Shaping a minibinder against an LprI-like protein

An isoleucine sits where a loop runs into a helix on the lysozyme inhibitor LprI-like N-terminal domain-containing protein of Methylocella silvestris. In the starting model, the second and third helices of a 93-residue minibinder meet around this target residue. All structures and binding effects described here are calculated, and none has been measured.

Target sequence: MRPLIVALSLFAALSGMTARAEDCGAAATQAAINDCANTALKNTDAELNAIYRSLIGRLKNSDDSRQSLIAAQRAWLQFRDGECAFAASSVKDGSIYPTIVANCRNALTADRVKALGVYLNCAEGDMGCPVPPK

Starting binder: GYVEEAEALAVEAAEKAQAFFAPNPKNALYLRMAEINLGDLYELVANGDPDRKKGESYYKDLQYLFRNSPELLDLADRLYAVFQRQAREILGE

Each round is compared with the working design, the best binder found up to that point. Round 1 tests Y64M on the binder's third helix, where the tyrosine lies against that isoleucine, target I96, and against target V91 and I100. The mutation is predicted to impair binding severely. Methionine reaches only V91, which suggests that it takes a broad ring to span this hydrophobic patch.

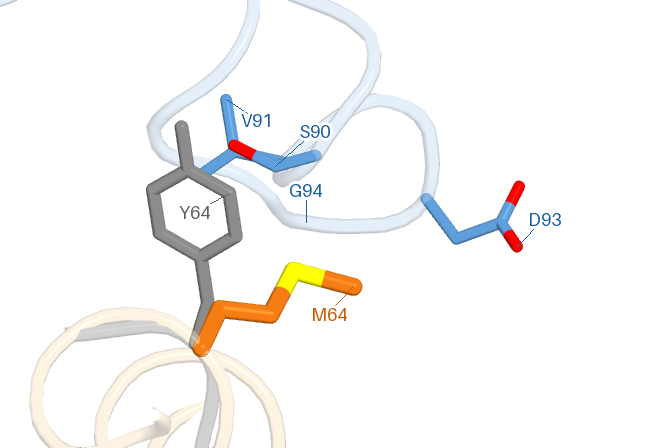
Y64M near target S90, V91, D93 and G94, with the old side chain in gray, the new one in orange and target residues in blue. In every panel, a dashed line is a polar contact in that particular model; some don't hold up in repeat predictions, and the text doesn't count them.

Round 2 makes I36L on the second helix, at a residue touching target T29 and I33. The prediction is essentially unchanged, and isoleucine stays. Leucine keeps T29 but loses I33, the binder shifts, and binder N37 gives up its hydrogen bond to target Q30. A similar hydrophobic side chain seems to be tolerated despite these losses.

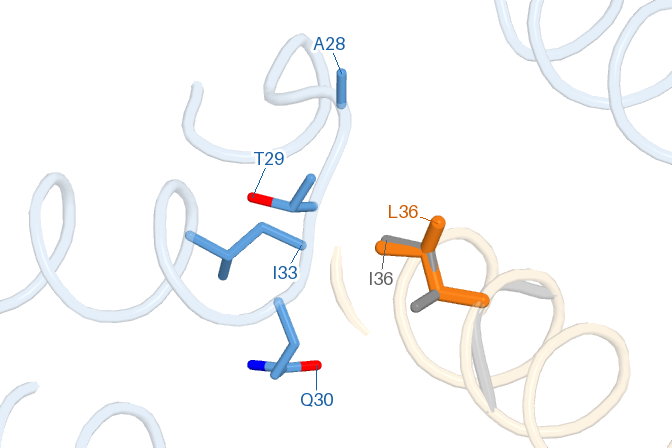
I36L beside target A28, T29, Q30 and I33.

Binder L29 rests on target C24 and I33, and round 3 tries L29F. The variant comes out far behind in the prediction, with no reliable placement on the target. The ring may be too bulky for the space that leucine fills.

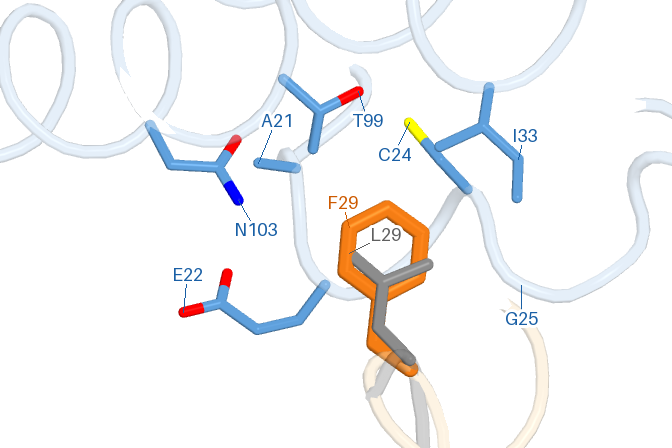
L29F among target residues including C24, G25, I33 and T99.

Round 4 combines M33T and D61I. Binder M33 nestles among target Q30, I33, I96 and T99. Binder D61 lies against target G94, S95 and I96, hydrogen bonding to the S95 side chain and the backbone of S95 and I96. Together the mutations are predicted to impair binding greatly, and no convincing complex forms. Lost hydrophobic reach, lost hydrogen bonds or both could be responsible.

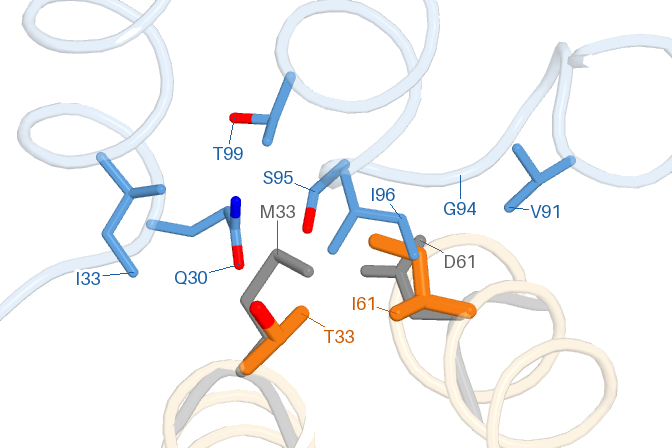
M33T and D61I near target Q30, I33, S95, I96 and T99.

In round 5, L29S changes the leucine on target C24 and I33, while D61L changes the aspartate bonded to target S95 and I96. This pair falls far behind in the prediction, leaving the binder's position uncertain. Serine offers little hydrophobic surface and a leucine side chain cannot hydrogen bond, so either might be at fault.

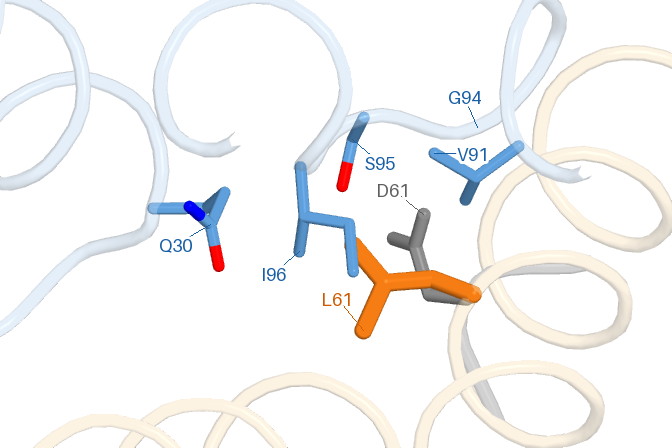
D61L with target Q30, V91, G94, S95 and I96.

Round 6 pairs R32V with L65S. Binder R32 touches target G25 and hydrogen bonds to the backbone of target A27, while binder L65 meets target I96. Predicted binding is badly impaired, and the model yields no dependable contacts. Valine cannot supply arginine's hydrogen bond and serine probably covers less of I96, but the effects cannot be separated.

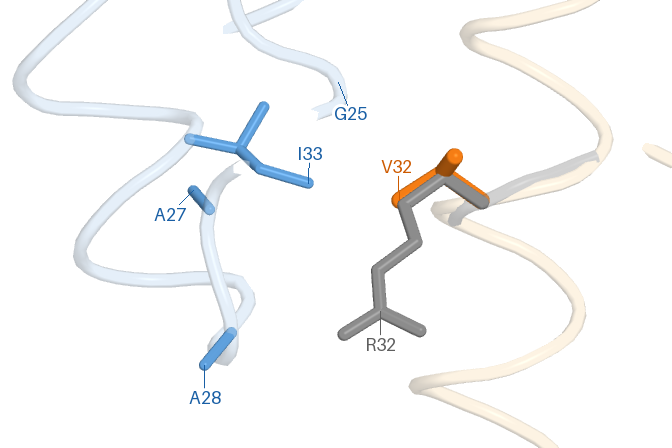
R32V near target G25, A27, A28 and I33.

Round 7 introduces R32L and N37R, replacing the arginine at target G25 and A27 and an asparagine that hydrogen bonds to target Q30 and S95. The prediction puts this variant far behind and cannot place it with confidence. A long arginine may fit poorly where asparagine bridges the two target segments, though R32L could also account for the loss.

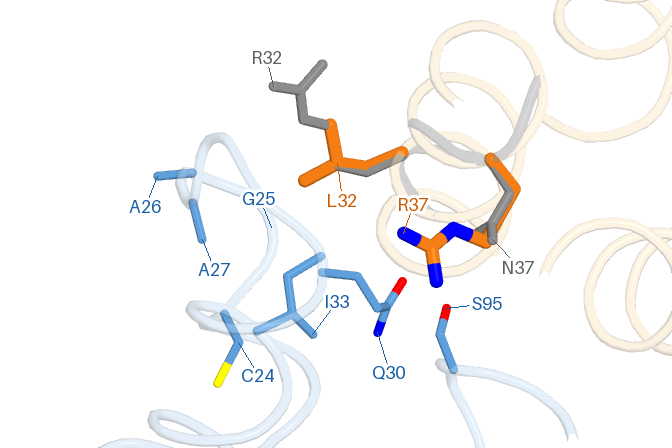
R32L and N37R near target G25, A27, Q30 and S95.

Round 8 tests D61E, lengthening the side chain at target G94, S95 and I96 by one carbon. The mutation is predicted to impair binding sharply, and no trustworthy arrangement emerges. Since the charge is unchanged, the likely trouble is the extra length so near the target backbone.

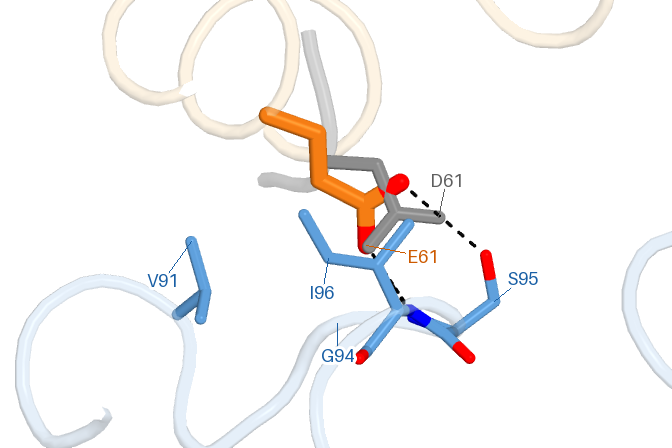
D61E beside target V91, G94, S95 and I96.

With Y64W, round 9 exchanges the ring that covers target V91, I96 and I100. The two designs come out about level in the prediction, so tyrosine remains. Tryptophan touches the same residues, although the binder shifts. Taken with Y64M, this suggests that aromatic coverage matters more than the tyrosine hydroxyl.

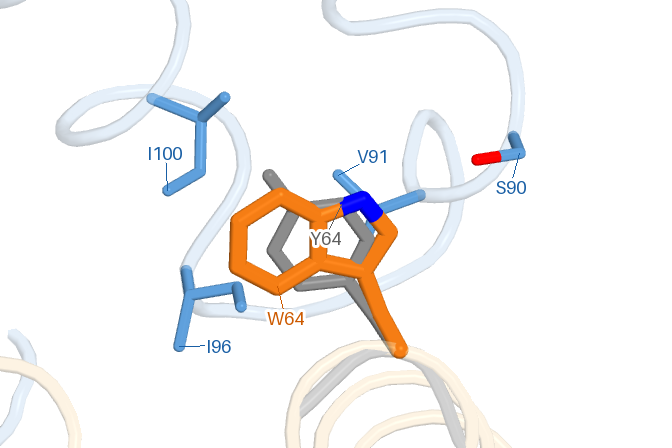
Y64W with target S90, V91, I96 and I100.

Round 10 makes D61Y at the aspartate that hydrogen bonds to target S95 and I96. In the prediction it lands far behind, without a well-defined complex. An aromatic ring probably crowds the target loop.

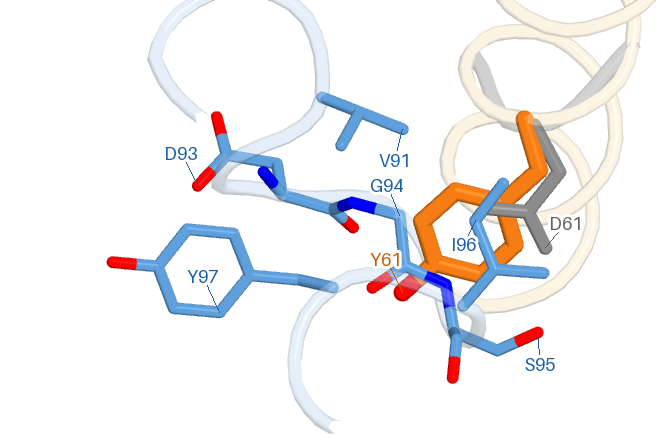
D61Y near target D93, G94, S95, I96 and Y97.

Round 11 applies M33P to the methionine among target Q30, I33, I96 and T99. A large impairment of binding is predicted, and the binder finds no clear seat. Proline lacks methionine's reach and has no backbone amide hydrogen, so it may both leave a gap and distort the second helix.

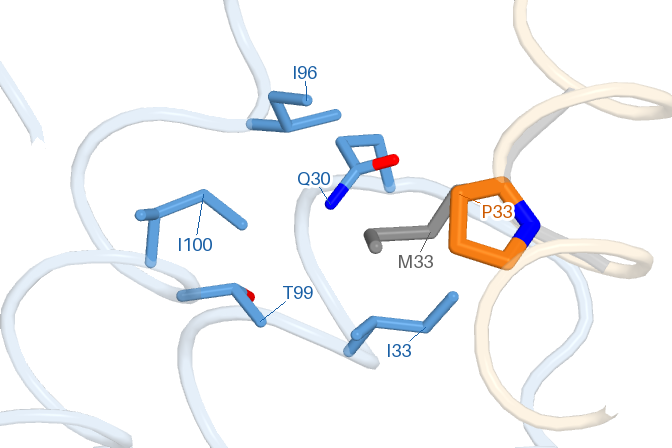
M33P with target Q30, I33, I96, T99 and I100.

Round 12 tries I36S at the contact with target T29 and I33. The variant comes out far behind in the prediction, and its placement is unreliable. Because leucine is tolerated here, the likely cause is the loss of hydrophobic bulk. The working design is still the starting binder.

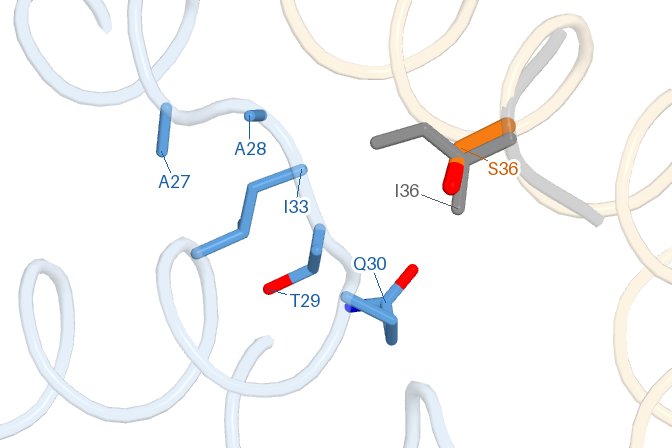
I36S beside target A27, A28, T29, Q30 and I33.

Round 13 makes E56Y on the third helix, where the glutamate has no consistent contact with the target. The mutation is predicted to improve binding and enters the working design. Tyrosine lies against target D93. It may help by adding contact surface, by removing a negative charge near that aspartate, or both.

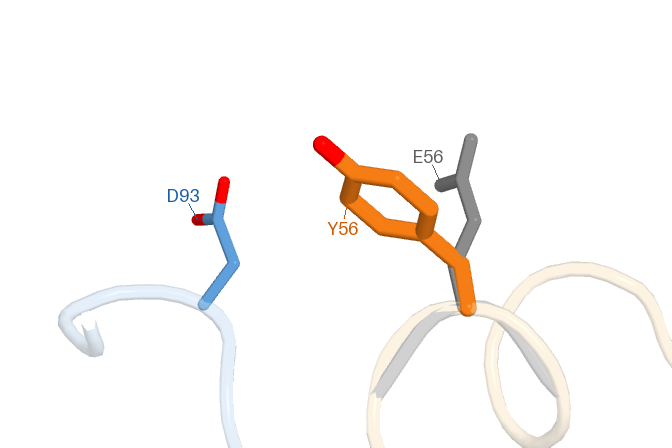
E56Y next to target D93.

Round 14 combines F21L in the binder's first helix with N68G in a binder loop. Neither original residue touches the target persistently. The pair comes out ahead in the prediction, and both mutations are carried forward with E56Y. The new residues make no lasting contact either, so the interface does not explain the gain, and neither mutation can be credited alone.

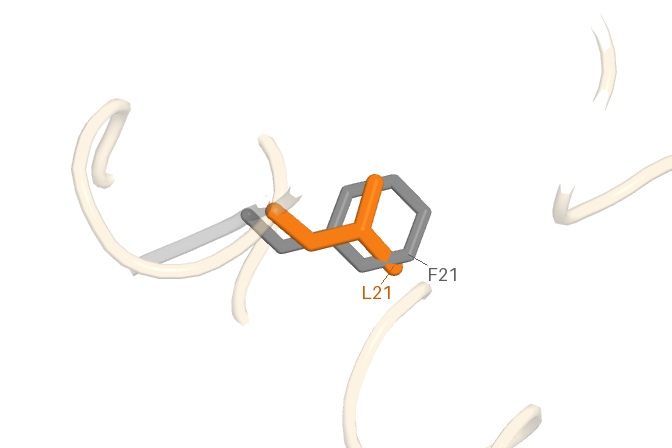
F21L, with no target residue near enough to be drawn.

Round 15 tests R32Y. In the working design, the arginine touches target G25 and hydrogen bonds to the backbone of both G25 and A27. The mutation is predicted to impair binding, and arginine stays. Tyrosine lies against target G25, A27 and I33 and keeps the A27 hydrogen bond, but the bond to G25 disappears, the binder shifts, and binder I36 leaves target T29. These disturbances apparently outweigh the added packing.

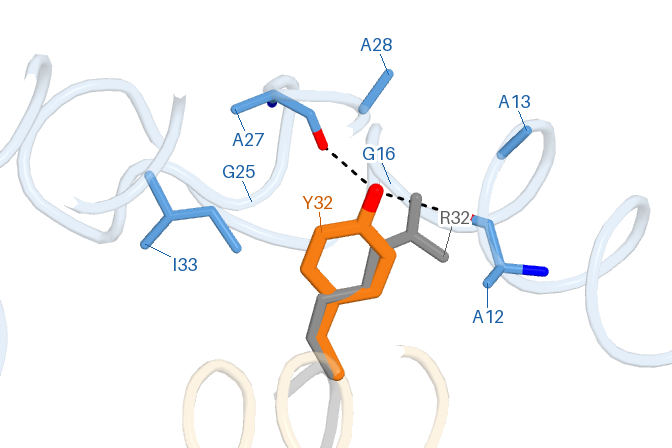
R32Y among target residues including G25, A27, A28 and I33.

Round 16 makes D61S at the aspartate that lies against target G94, S95 and I96 and hydrogen bonds to the latter two. The variant comes out ahead in the prediction and becomes the working design. Serine keeps the bonds to the S95 side chain and the S95 and I96 backbone, and it still touches I96. Binder S57 meanwhile trades its earlier bonds to the backbone of target D93 and S95 for close contact with G94 and S95 and a backbone-to-backbone hydrogen bond with S95. A smaller polar residue plausibly lets the helix settle closer to the loop.

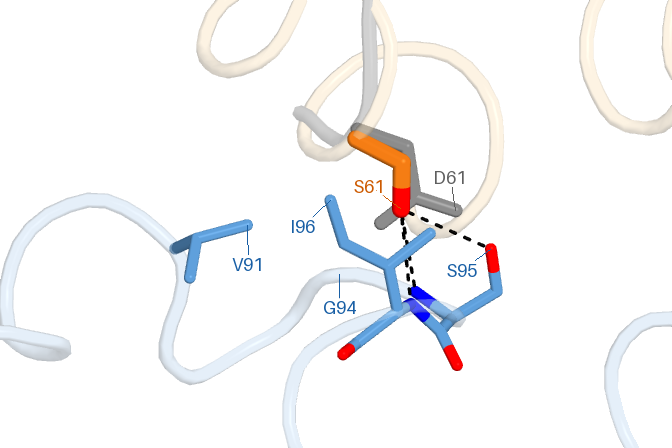
D61S beside target V91, G94, S95 and I96.

The best design overall carries F21L, E56Y, D61S and N68G. It comes out far ahead of the starting binder in the prediction, and its interface is modelled with confidence.

Final binder: GYVEEAEALAVEAAEKAQAFLAPNPKNALYLRMAEINLGDLYELVANGDPDRKKGYSYYKSLQYLFRGSPELLDLADRLYAVFQRQAREILGE

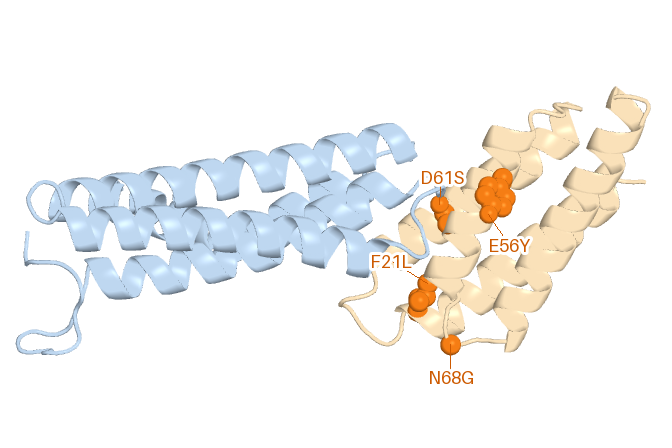
The whole final complex, with the target in pale blue, the binder in pale orange and side chains that differ from the start as orange spheres.

The predictions favor a binder that covers the target's hydrophobic residues while fitting closely against its loop from D93 to S95. On the binder's second helix, that means leucine at 29, methionine at 33 and isoleucine or leucine at 36, with R32 and N37 supplying hydrogen bonds. On the third, it means an aromatic ring at 64 over target V91, I96 and I100, leucine at 65, tyrosine at 56 beside target D93, and a short hydrogen-bonding side chain at 61, preferably serine. Binder N37 and L65 are changed only alongside other mutations, so their individual importance is less certain.

The same predictions argue against long or bulky residues at binder position 61, and probably against nonpolar ones there too. They also disfavor phenylalanine at 29, tyrosine at 32, proline at 33, serine at 36 and methionine in place of the ring at 64.